Reading a nanobody interface on a phage tail assembly chaperone-like protein

The surface covered here joins a hydrophobic, aromatic patch near the target's N-terminus to a helical face rich in arginine. The target is a phage tail assembly chaperone-like domain-containing protein from Candidatus Lambdaproteobacteria bacterium RIFOXYD2_FULL_50_16, and the binder is a 125-residue nanobody. All structures, gains and losses are computed predictions, untested by measurement.

Target sequence: MYKKQIFDDSVIRLDDHTFIPADPANRDWQTYQAWLAEGNQPEPAETDTQKQARLLGYLKTRRNRLLAESDPMVLPDFPGGVTQATLAYRQVLRDLPARFNSLASLEALTETDWPQRP

Starting nanobody: QVQLVESGGGSVQAGGSLRLSCAASGYDLGIYIVGWFRQAPGKEREGVAALDSFDGTTYYADSVKGRFTVSLDNAKNTVYLQMNSLKPEDTALYYCAAEFSVYSSEYLGELKVYWGQGTQVTVSA

Modelled complex:
Amino acid sequence: MYKKQIFDDSVIRLDDHTFIPADPANRDWQTYQAWLAEGNQPEPAETDTQKQARLLGYLKTRRNRLLAESDPMVLPDFPGGVTQATLAYRQVLRDLPARFNSLASLEALTETDWPQRP
Amino acid sequence: QVQLVESGGGSVQAGGSLRLSCAASGYDLGIYIVGWFRQAPGKEREGVAALDSFDGTTYYADSVKGRFTVSLDNAKNTVYLQMNSLKPEDTALYYCAAEFSVYSSEYLGELKVYWGQGTQVTVSA
Repeated sequence: MYKKQIFDDSVIRLDDHTFIPADPANRDWQTYQAWLAEGNQPEPAETDTQKQARLLGYLKTRRNRLLAESDPMVLPDFPGGVTQATLAYRQVLRDLPARFNSLASLEALTETDWPQRP
Repeated sequence: QVQLVESGGGSVQAGGSLRLSCAASGYDLGIYIVGWFRQAPGKEREGVAALDSFDGTTYYADSVKGRFTVSLDNAKNTVYLQMNSLKPEDTALYYCAAEFSVYSSEYLGELKVYWGQGTQVTVSA
């Protein structure tokens, strides 16, 4: 059983987790080509489930960074004090993973969905 | 914006070890799939090792299995390739590659594969 991979035309043999180079002189590549000629198809490089997890992971990574960067703004001694705008900004950030919880919604996410830092 | 920089290459005697590093820089990076590739003079670039951070699965070329180990330090956005029991056949320019999602109005959620500039490994008999 084989799987496509994202970097180039080479494939992964799933049985033993081996890279097989896309080289006509390579014996394993020749075996893969014969397997294709029998009407078989490799697994895709990324499934919809994997794509959803990846996009959600990137959303959470950016969200966590933005929350961390705003942490000083909610300290009691922050210049100008803690504002409602800052609390709302942080709440929108915390709510993003629930709002974008499907592949379709994650694919529709744009820069305008991110709140602006007060 | 996204940049991959390899380091740790050099010259070593057969049987020796080297550890390559690939540092990723940029905002909001989430490394999903990472790979190491190599190209010897006069040959095509070939995959050496990869790590799928989704499930932690690692993949290796037959020629390096048991000798090379790929790993990822997410906290540092750095990919490592530990190369043990080096052979003259391992002499090549080594590249890292990584897949990132890029958040922009133009490329939101699109898979983008980025390549480093390479670091030379030379193994003498």

Numbering is sequential along each chain, not an antibody scheme. Every change is made in the binder, whose three variable loops are CDR1, CDR2 and CDR3. Each trial modifies the incumbent, the best design so far, and is compared with it.

Trial 1. What does Leu29Ser + Ser101Ile, in CDR1 and CDR3, do? Result: a predicted gain, and both changes are kept. Leu29 only grazes target Thr61, whereas Ser29 rests against target Tyr58. Ile101 gives up serine's hydrogen bond to target Arg54 but stays on Tyr58, whose ring plausibly suits a greasier neighbour.

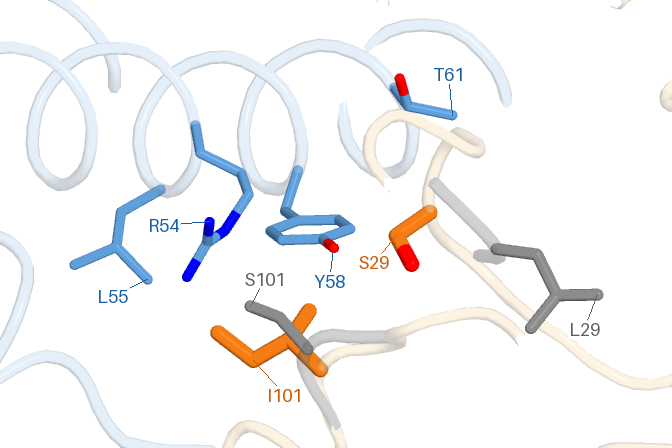
Ser101Ile and Leu29Ser near target Arg54, Tyr58 and Thr61, with old side chains gray, new ones orange and target residues blue. Here and below, any dashes link polar atoms that lie close in one sampled model; the text goes by what most predictions agree on, which may be fewer bonds.

Trial 2. How does Asp28Thr + Val34Ala in CDR1, with Leu108Pro + Leu111Arg in CDR3, fare? Result: the combination brings a predicted gain and becomes the incumbent. Arg111 keeps leucine's contacts with target Leu55 and Tyr58 and adds a salt bridge to target Glu46. That may help offset losing Asp28's bridges to target Arg62 and Arg65. Contacts at binder positions 34 and 108 stay the same.

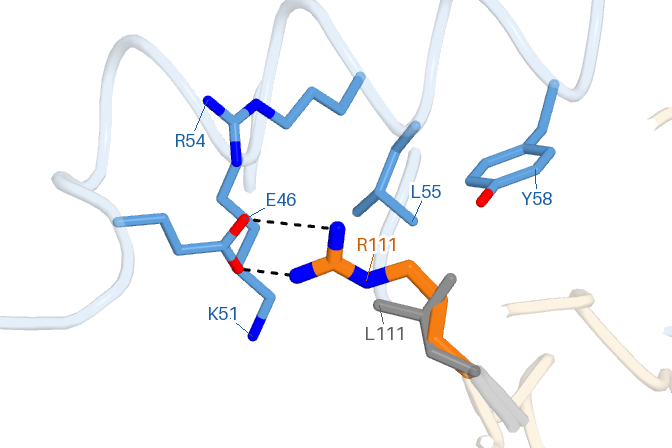
Leu111Arg among target Glu46, Arg54, Leu55 and Tyr58.

Trial 3. What follows from Phe54Trp + Ile101Trp + Arg111Asn + Val113Phe, across CDR2 and CDR3? Result: a large predicted loss. The variant cannot be placed reliably, so explanations are tentative. Bulkier rings could crowd target Tyr58 and Phe7, and asparagine lacks the charge that pairs with target Glu46.

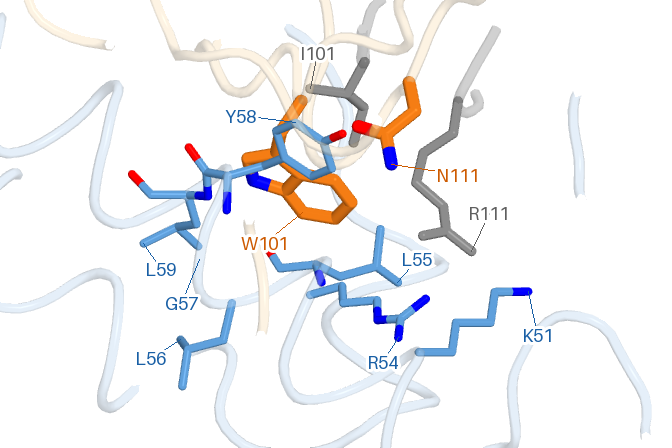
Arg111Asn and Ile101Trp near target Arg54 and Tyr58, with the variant overlaid on the incumbent's pose.

Trial 4. Where does Ser29Met + Tyr59Met, in CDR1 and CDR2, lead? Result: to a large predicted loss. Met59 still meets target Ile12, His17 and Phe19, though a flexible chain may fit them less well than a ring. Met29 lies against target Thr61 instead of Tyr58, and binder Tyr32 loses its hydrogen bond to Thr61.

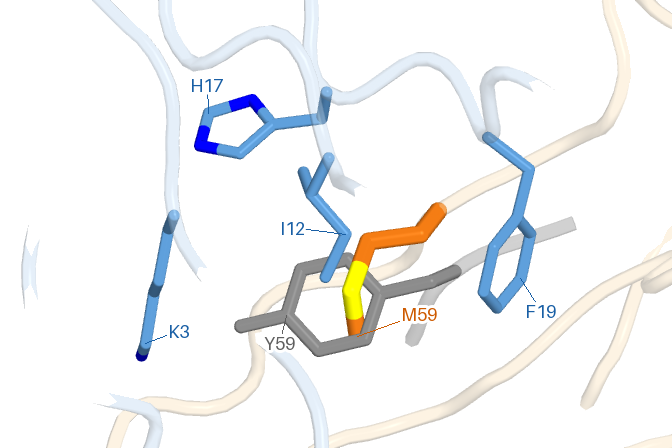
Tyr59Met beside target Ile12, His17 and Phe19.

Trial 5. What happens with Tyr103Asp + Ser105Pro in CDR3? Result: the predicted loss is large. The binder shifts, and position 103 leaves target Leu109, Thr110, Glu111 and Trp114 to form a salt bridge with target Arg65. Pro105 finds no lasting partner, while binder Ser29 and Tyr32 lose target Tyr58.

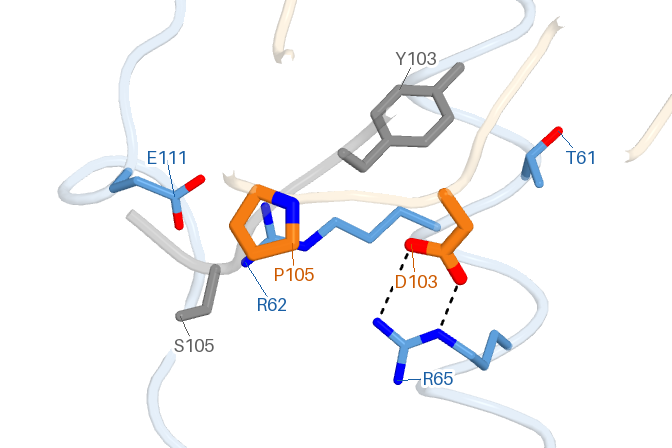
Tyr103Asp and Ser105Pro near target Arg62, Arg65 and Glu111, with the old binder overlaid on the new pose.

Trial 6. What about Ala34Thr + Tyr103Asn, in CDR1 and CDR3? Result: a large predicted loss, with no dependable binding arrangement. Ala34 hardly reaches target Phe7, but Tyr103 lies against target Leu109 and Trp114. Asparagine may surrender that surface without offering a charge in return.

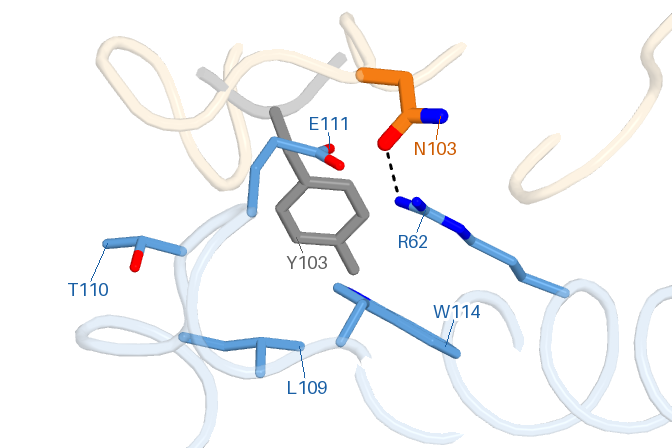
Tyr103Asn near target Arg62, Leu109 and Trp114.

Trial 7. How does CDR2 respond to Asp52Ala + Tyr59Leu? Result: with a large predicted loss, and the binder's placement becomes uncertain. Alanine cannot keep Asp52's salt bridge to target Arg54, and leucine removes the ring beside target His17 and Phe19. Either could matter.

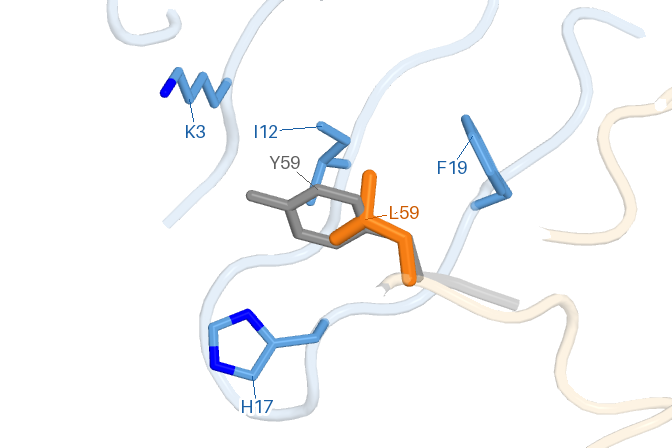
Tyr59Leu beside target Ile12, His17 and Phe19.

Trial 8. What comes of Ser29Asn + Phe54Ser, in CDR1 and CDR2? Result: a large loss is predicted. Both original side chains touch target Tyr58, and Phe54 also covers target Arg54. After a shift in pose, Asn29 merely brushes target Thr61 and Ser54 target Gln50, suggesting that useful coverage of the helix is gone.

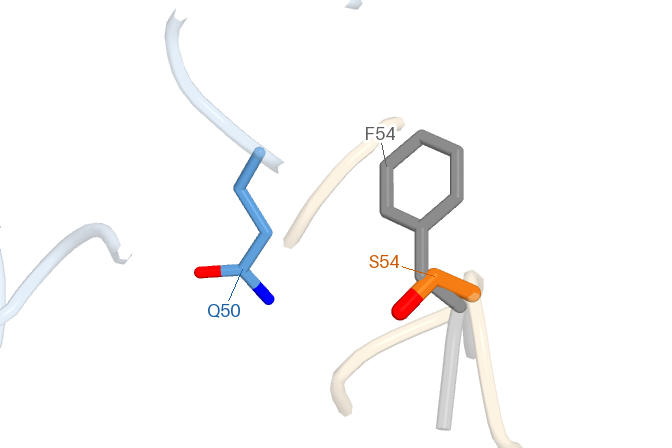
Phe54Ser near target Gln50, with the old binder overlaid on the new pose.

Trial 9. What is the effect of Tyr103Asp + Ser104Asp in CDR3? Result: a predicted loss. The binder moves and both aspartates pair with target Arg65. This apparently fails to repay Tyr103's lost contacts and Ser104's lost backbone hydrogen bond to target Glu111. Adjacent negative charges may also repel.

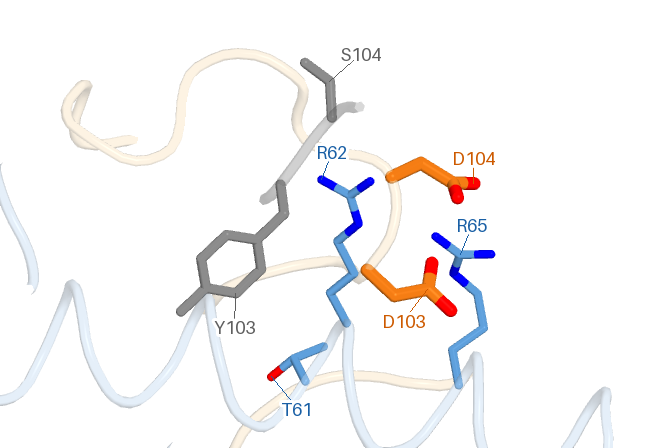
Tyr103Asp and Ser104Asp near target Arg62 and Arg65, with the old binder overlaid on the new pose.

Trial 10. How does Asp52Glu + Tyr103Asp, in CDR2 and CDR3, turn out? Result: a predicted gain makes this the incumbent. In a shifted pose, the longer Glu52 trades target Arg54 for a salt bridge to target Lys3 and a hydrogen bond to target Gln50. Asp103 lies along target Arg62 and pairs with Arg65, while binder Tyr32 now hydrogen-bonds to target Glu46. Asp103 also appears in trials 5 and 9, so its value seems to depend on its company, perhaps Glu52 or the intact Ser104 and Ser105.

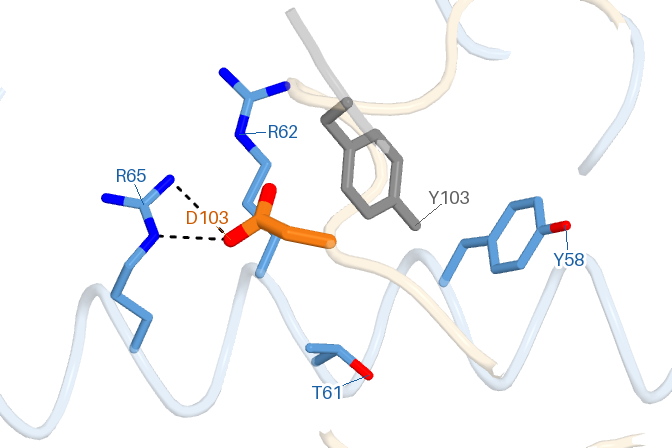
Tyr103Asp near target Tyr58, Arg62 and Arg65, with the old binder overlaid on the new pose.

Trial 11. What does Ala34Phe + Asp103Trp + Ser104Pro + Val113Leu, across CDR1 and CDR3, produce? Result: a large predicted loss. Trp103 reaches target Tyr58 but abandons the bridge to target Arg65. Ser104's backbone hydrogen bond to Tyr58 disappears with proline, and Leu113 loses target Ile6. Despite its size, Phe34 still only skims target Phe7.

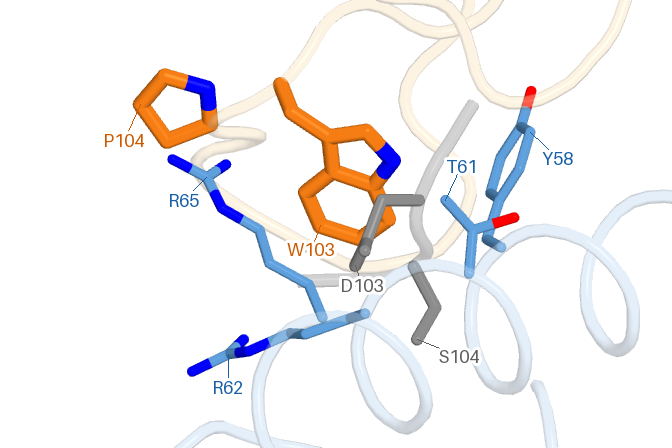
Asp103Trp and Ser104Pro near target Tyr58 and Arg65, with the old binder overlaid on the new pose.

Trial 12. How does Tyr32Arg + Ser105Lys, in CDR1 and CDR3, compare? Result: it gives a predicted loss. Arg32 turns the hydrogen bond with target Glu46 into a salt bridge but sits near target Arg54. Lys105 loses serine's hydrogen bond to target Arg65 and approaches target Arg62. Repulsion between like charges is a plausible cost at both sites.

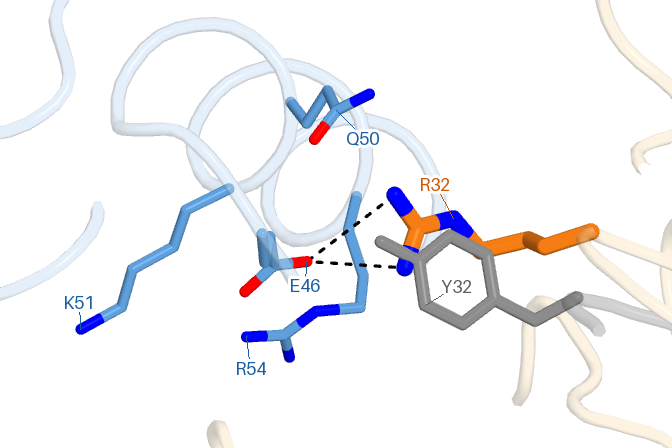
Tyr32Arg among target Glu46, Gln50 and Arg54.

Trial 13. What happens under Tyr32Ile + Tyr59Trp, in CDR1 and CDR2? Result: a large predicted loss, without a trustworthy model of the complex. Isoleucine cannot supply Tyr32's hydrogen bonds to target Glu46 and the Gln50 backbone. Tryptophan may be too broad for the space by target Lys3, Ile12 and His17.

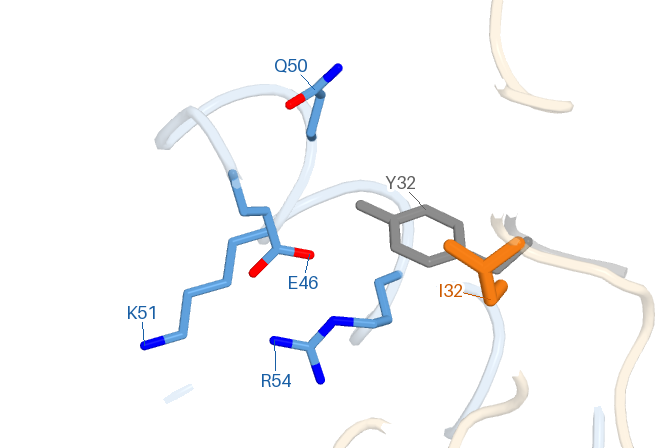
Tyr32Ile near target Glu46, Gln50 and Arg54, with the variant overlaid on the incumbent's pose.

Trial 14. Where does Ile101Val + Asp103Tyr leave CDR3? Result: at a large predicted loss. The shorter Val101 keeps target Tyr58 but loses target Arg54 and Gly57. The restored Tyr103 offers target Arg65 a hydrogen bond in place of a salt bridge, probably a poorer match here, and binder Tyr32 lets go of target Glu46.

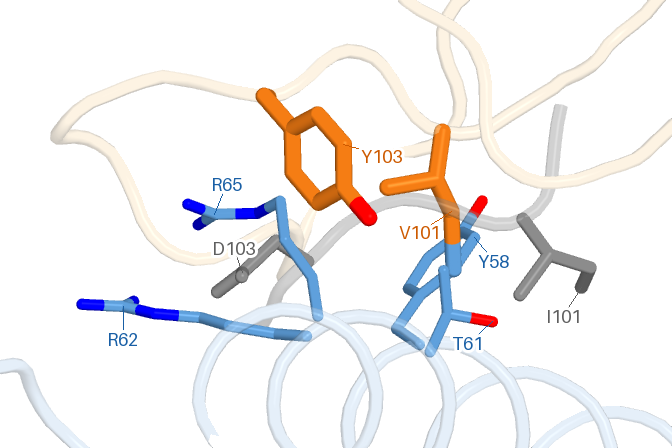
Asp103Tyr and Ile101Val near target Tyr58 and Arg65, with the old binder overlaid on the new pose.

Trial 15. What does Gly35Phe + Tyr59Arg, in CDR1 and CDR2, bring? Result: the prediction is a large loss, with the binding position unresolved. Gly35 just grazes target Phe7 and may leave no room for a ring. Arg59 would put a positive charge where tyrosine touches target Lys3.

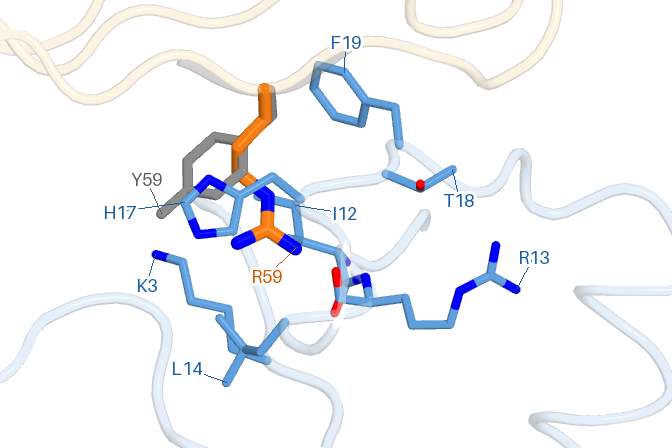
Tyr59Arg near target Lys3, Ile12 and His17, with the variant overlaid on the incumbent's pose.

Trial 16. How does Ile101Met + Val102Leu in CDR3 perform? Result: a large predicted loss. Ile101 spans target Arg54, Gly57 and Tyr58, whereas Met101 scarcely reaches Arg54. Position 102 moves from Tyr58 to target Thr61. All these side chains are hydrophobic, so shape probably matters as well as greasiness.

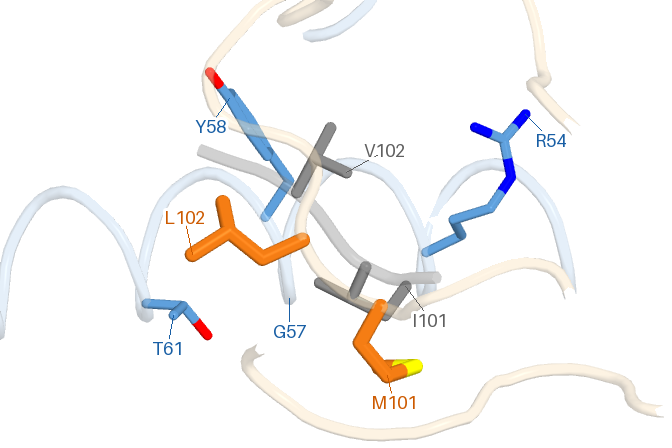
Ile101Met and Val102Leu along target Arg54, Gly57, Tyr58 and Thr61.

Trial 17. What follows Asp103Pro + Arg111Leu in CDR3? Result: a large predicted loss follows. Pro103 touches target Tyr58 but cannot pair with target Arg65. Leu111 stays against target Glu46 and Arg54, without the salt bridge or the contact with target Ile6. Easing the repulsion from Arg54 apparently does not compensate.

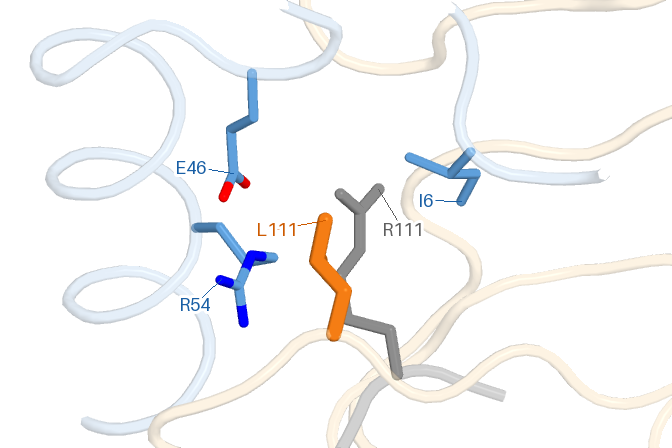
Arg111Leu among target Ile6, Glu46 and Arg54.

Trial 18. What is the outcome of Gly35Arg + Phe100Val + Ser105Thr + Arg111Lys, across CDR1 and CDR3? Result: a large predicted loss. Arg35 adds a hydrogen bond to target Gln5 and contacts with target Phe7 and Phe19. Lys111 keeps the bridge to target Glu46 but loses target Ile6. Thr105 drops away from target Arg62 and Arg65, and Val100 loses a faint touch on target Tyr58. The contacts do not single out a cause.

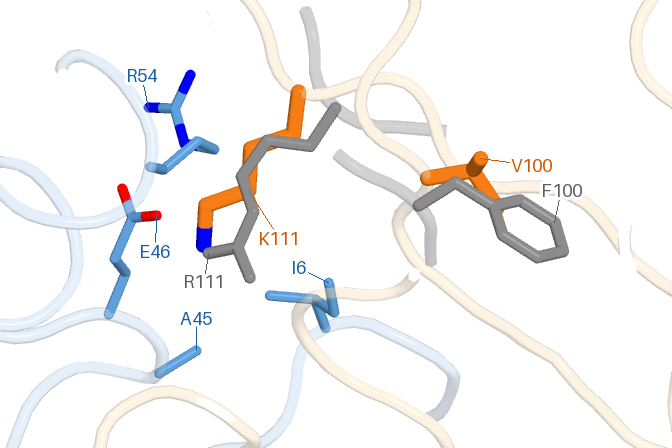
Arg111Lys and Phe100Val, with target Ile6, Glu46 and Arg54.

The best design overall comes from trial 10 and carries Asp28Thr + Leu29Ser + Val34Ala + Asp52Glu + Ser101Ile + Tyr103Asp + Leu108Pro + Leu111Arg. It shows a large predicted gain over the start, and its interface is modelled with confidence.

Final nanobody: QVQLVESGGGSVQAGGSLRLSCAASGYTSGIYIAGWFRQAPGKEREGVAALESFDGTTYYADSVKGRFTVSLDNAKNTVYLQMNSLKPEDTALYYCAAEFIVDSSEYPGERKVYWGQGTQVTVSA

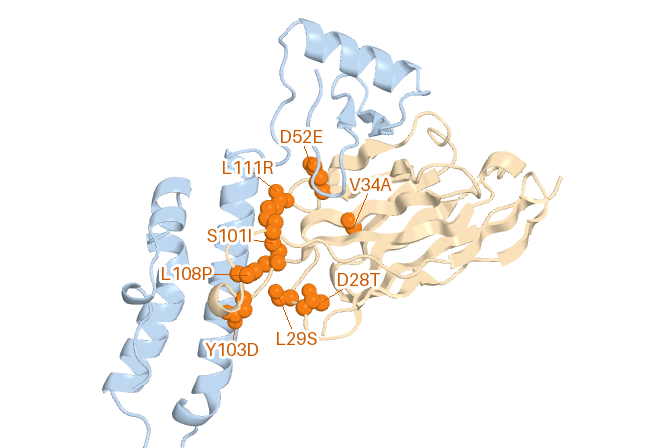
The whole final complex, target pale blue and binder pale orange, with side chains that differ from the start as orange spheres.

What does this target want? No change is tested alone, so these preferences are inferences. At the target's N-terminal patch, the predictions favor hydrophobic cover: binder Ile33, Phe37, Val113 and Trp115 surround target Phe7, and binder Tyr59 lies against target Lys3, Ile12 and His17. Nearby, binder Tyr60 makes backbone hydrogen bonds to target His17 and Phe19, and binder Lys65 pairs with target Asp16.

Along the helix, they favor branched Ile101 and Val102 against target Tyr58, small polar Ser104 and Ser105 beside Tyr58 and Arg65, and an aromatic Phe54 over target Thr49 and Ala53. They also favor matched polar partners: binder Glu52 with target Lys3, binder Asp103 with target Arg65, and binder Arg111 and Tyr32 with target Glu46.

The predictions argue against replacing Tyr59 or Ile101, enlarging binder positions 34 and 35, putting proline at 103 to 105, or adding further positive charge beside the target's arginines. A new salt bridge alone does not ensure a predicted gain, because the surrounding contacts must hold too.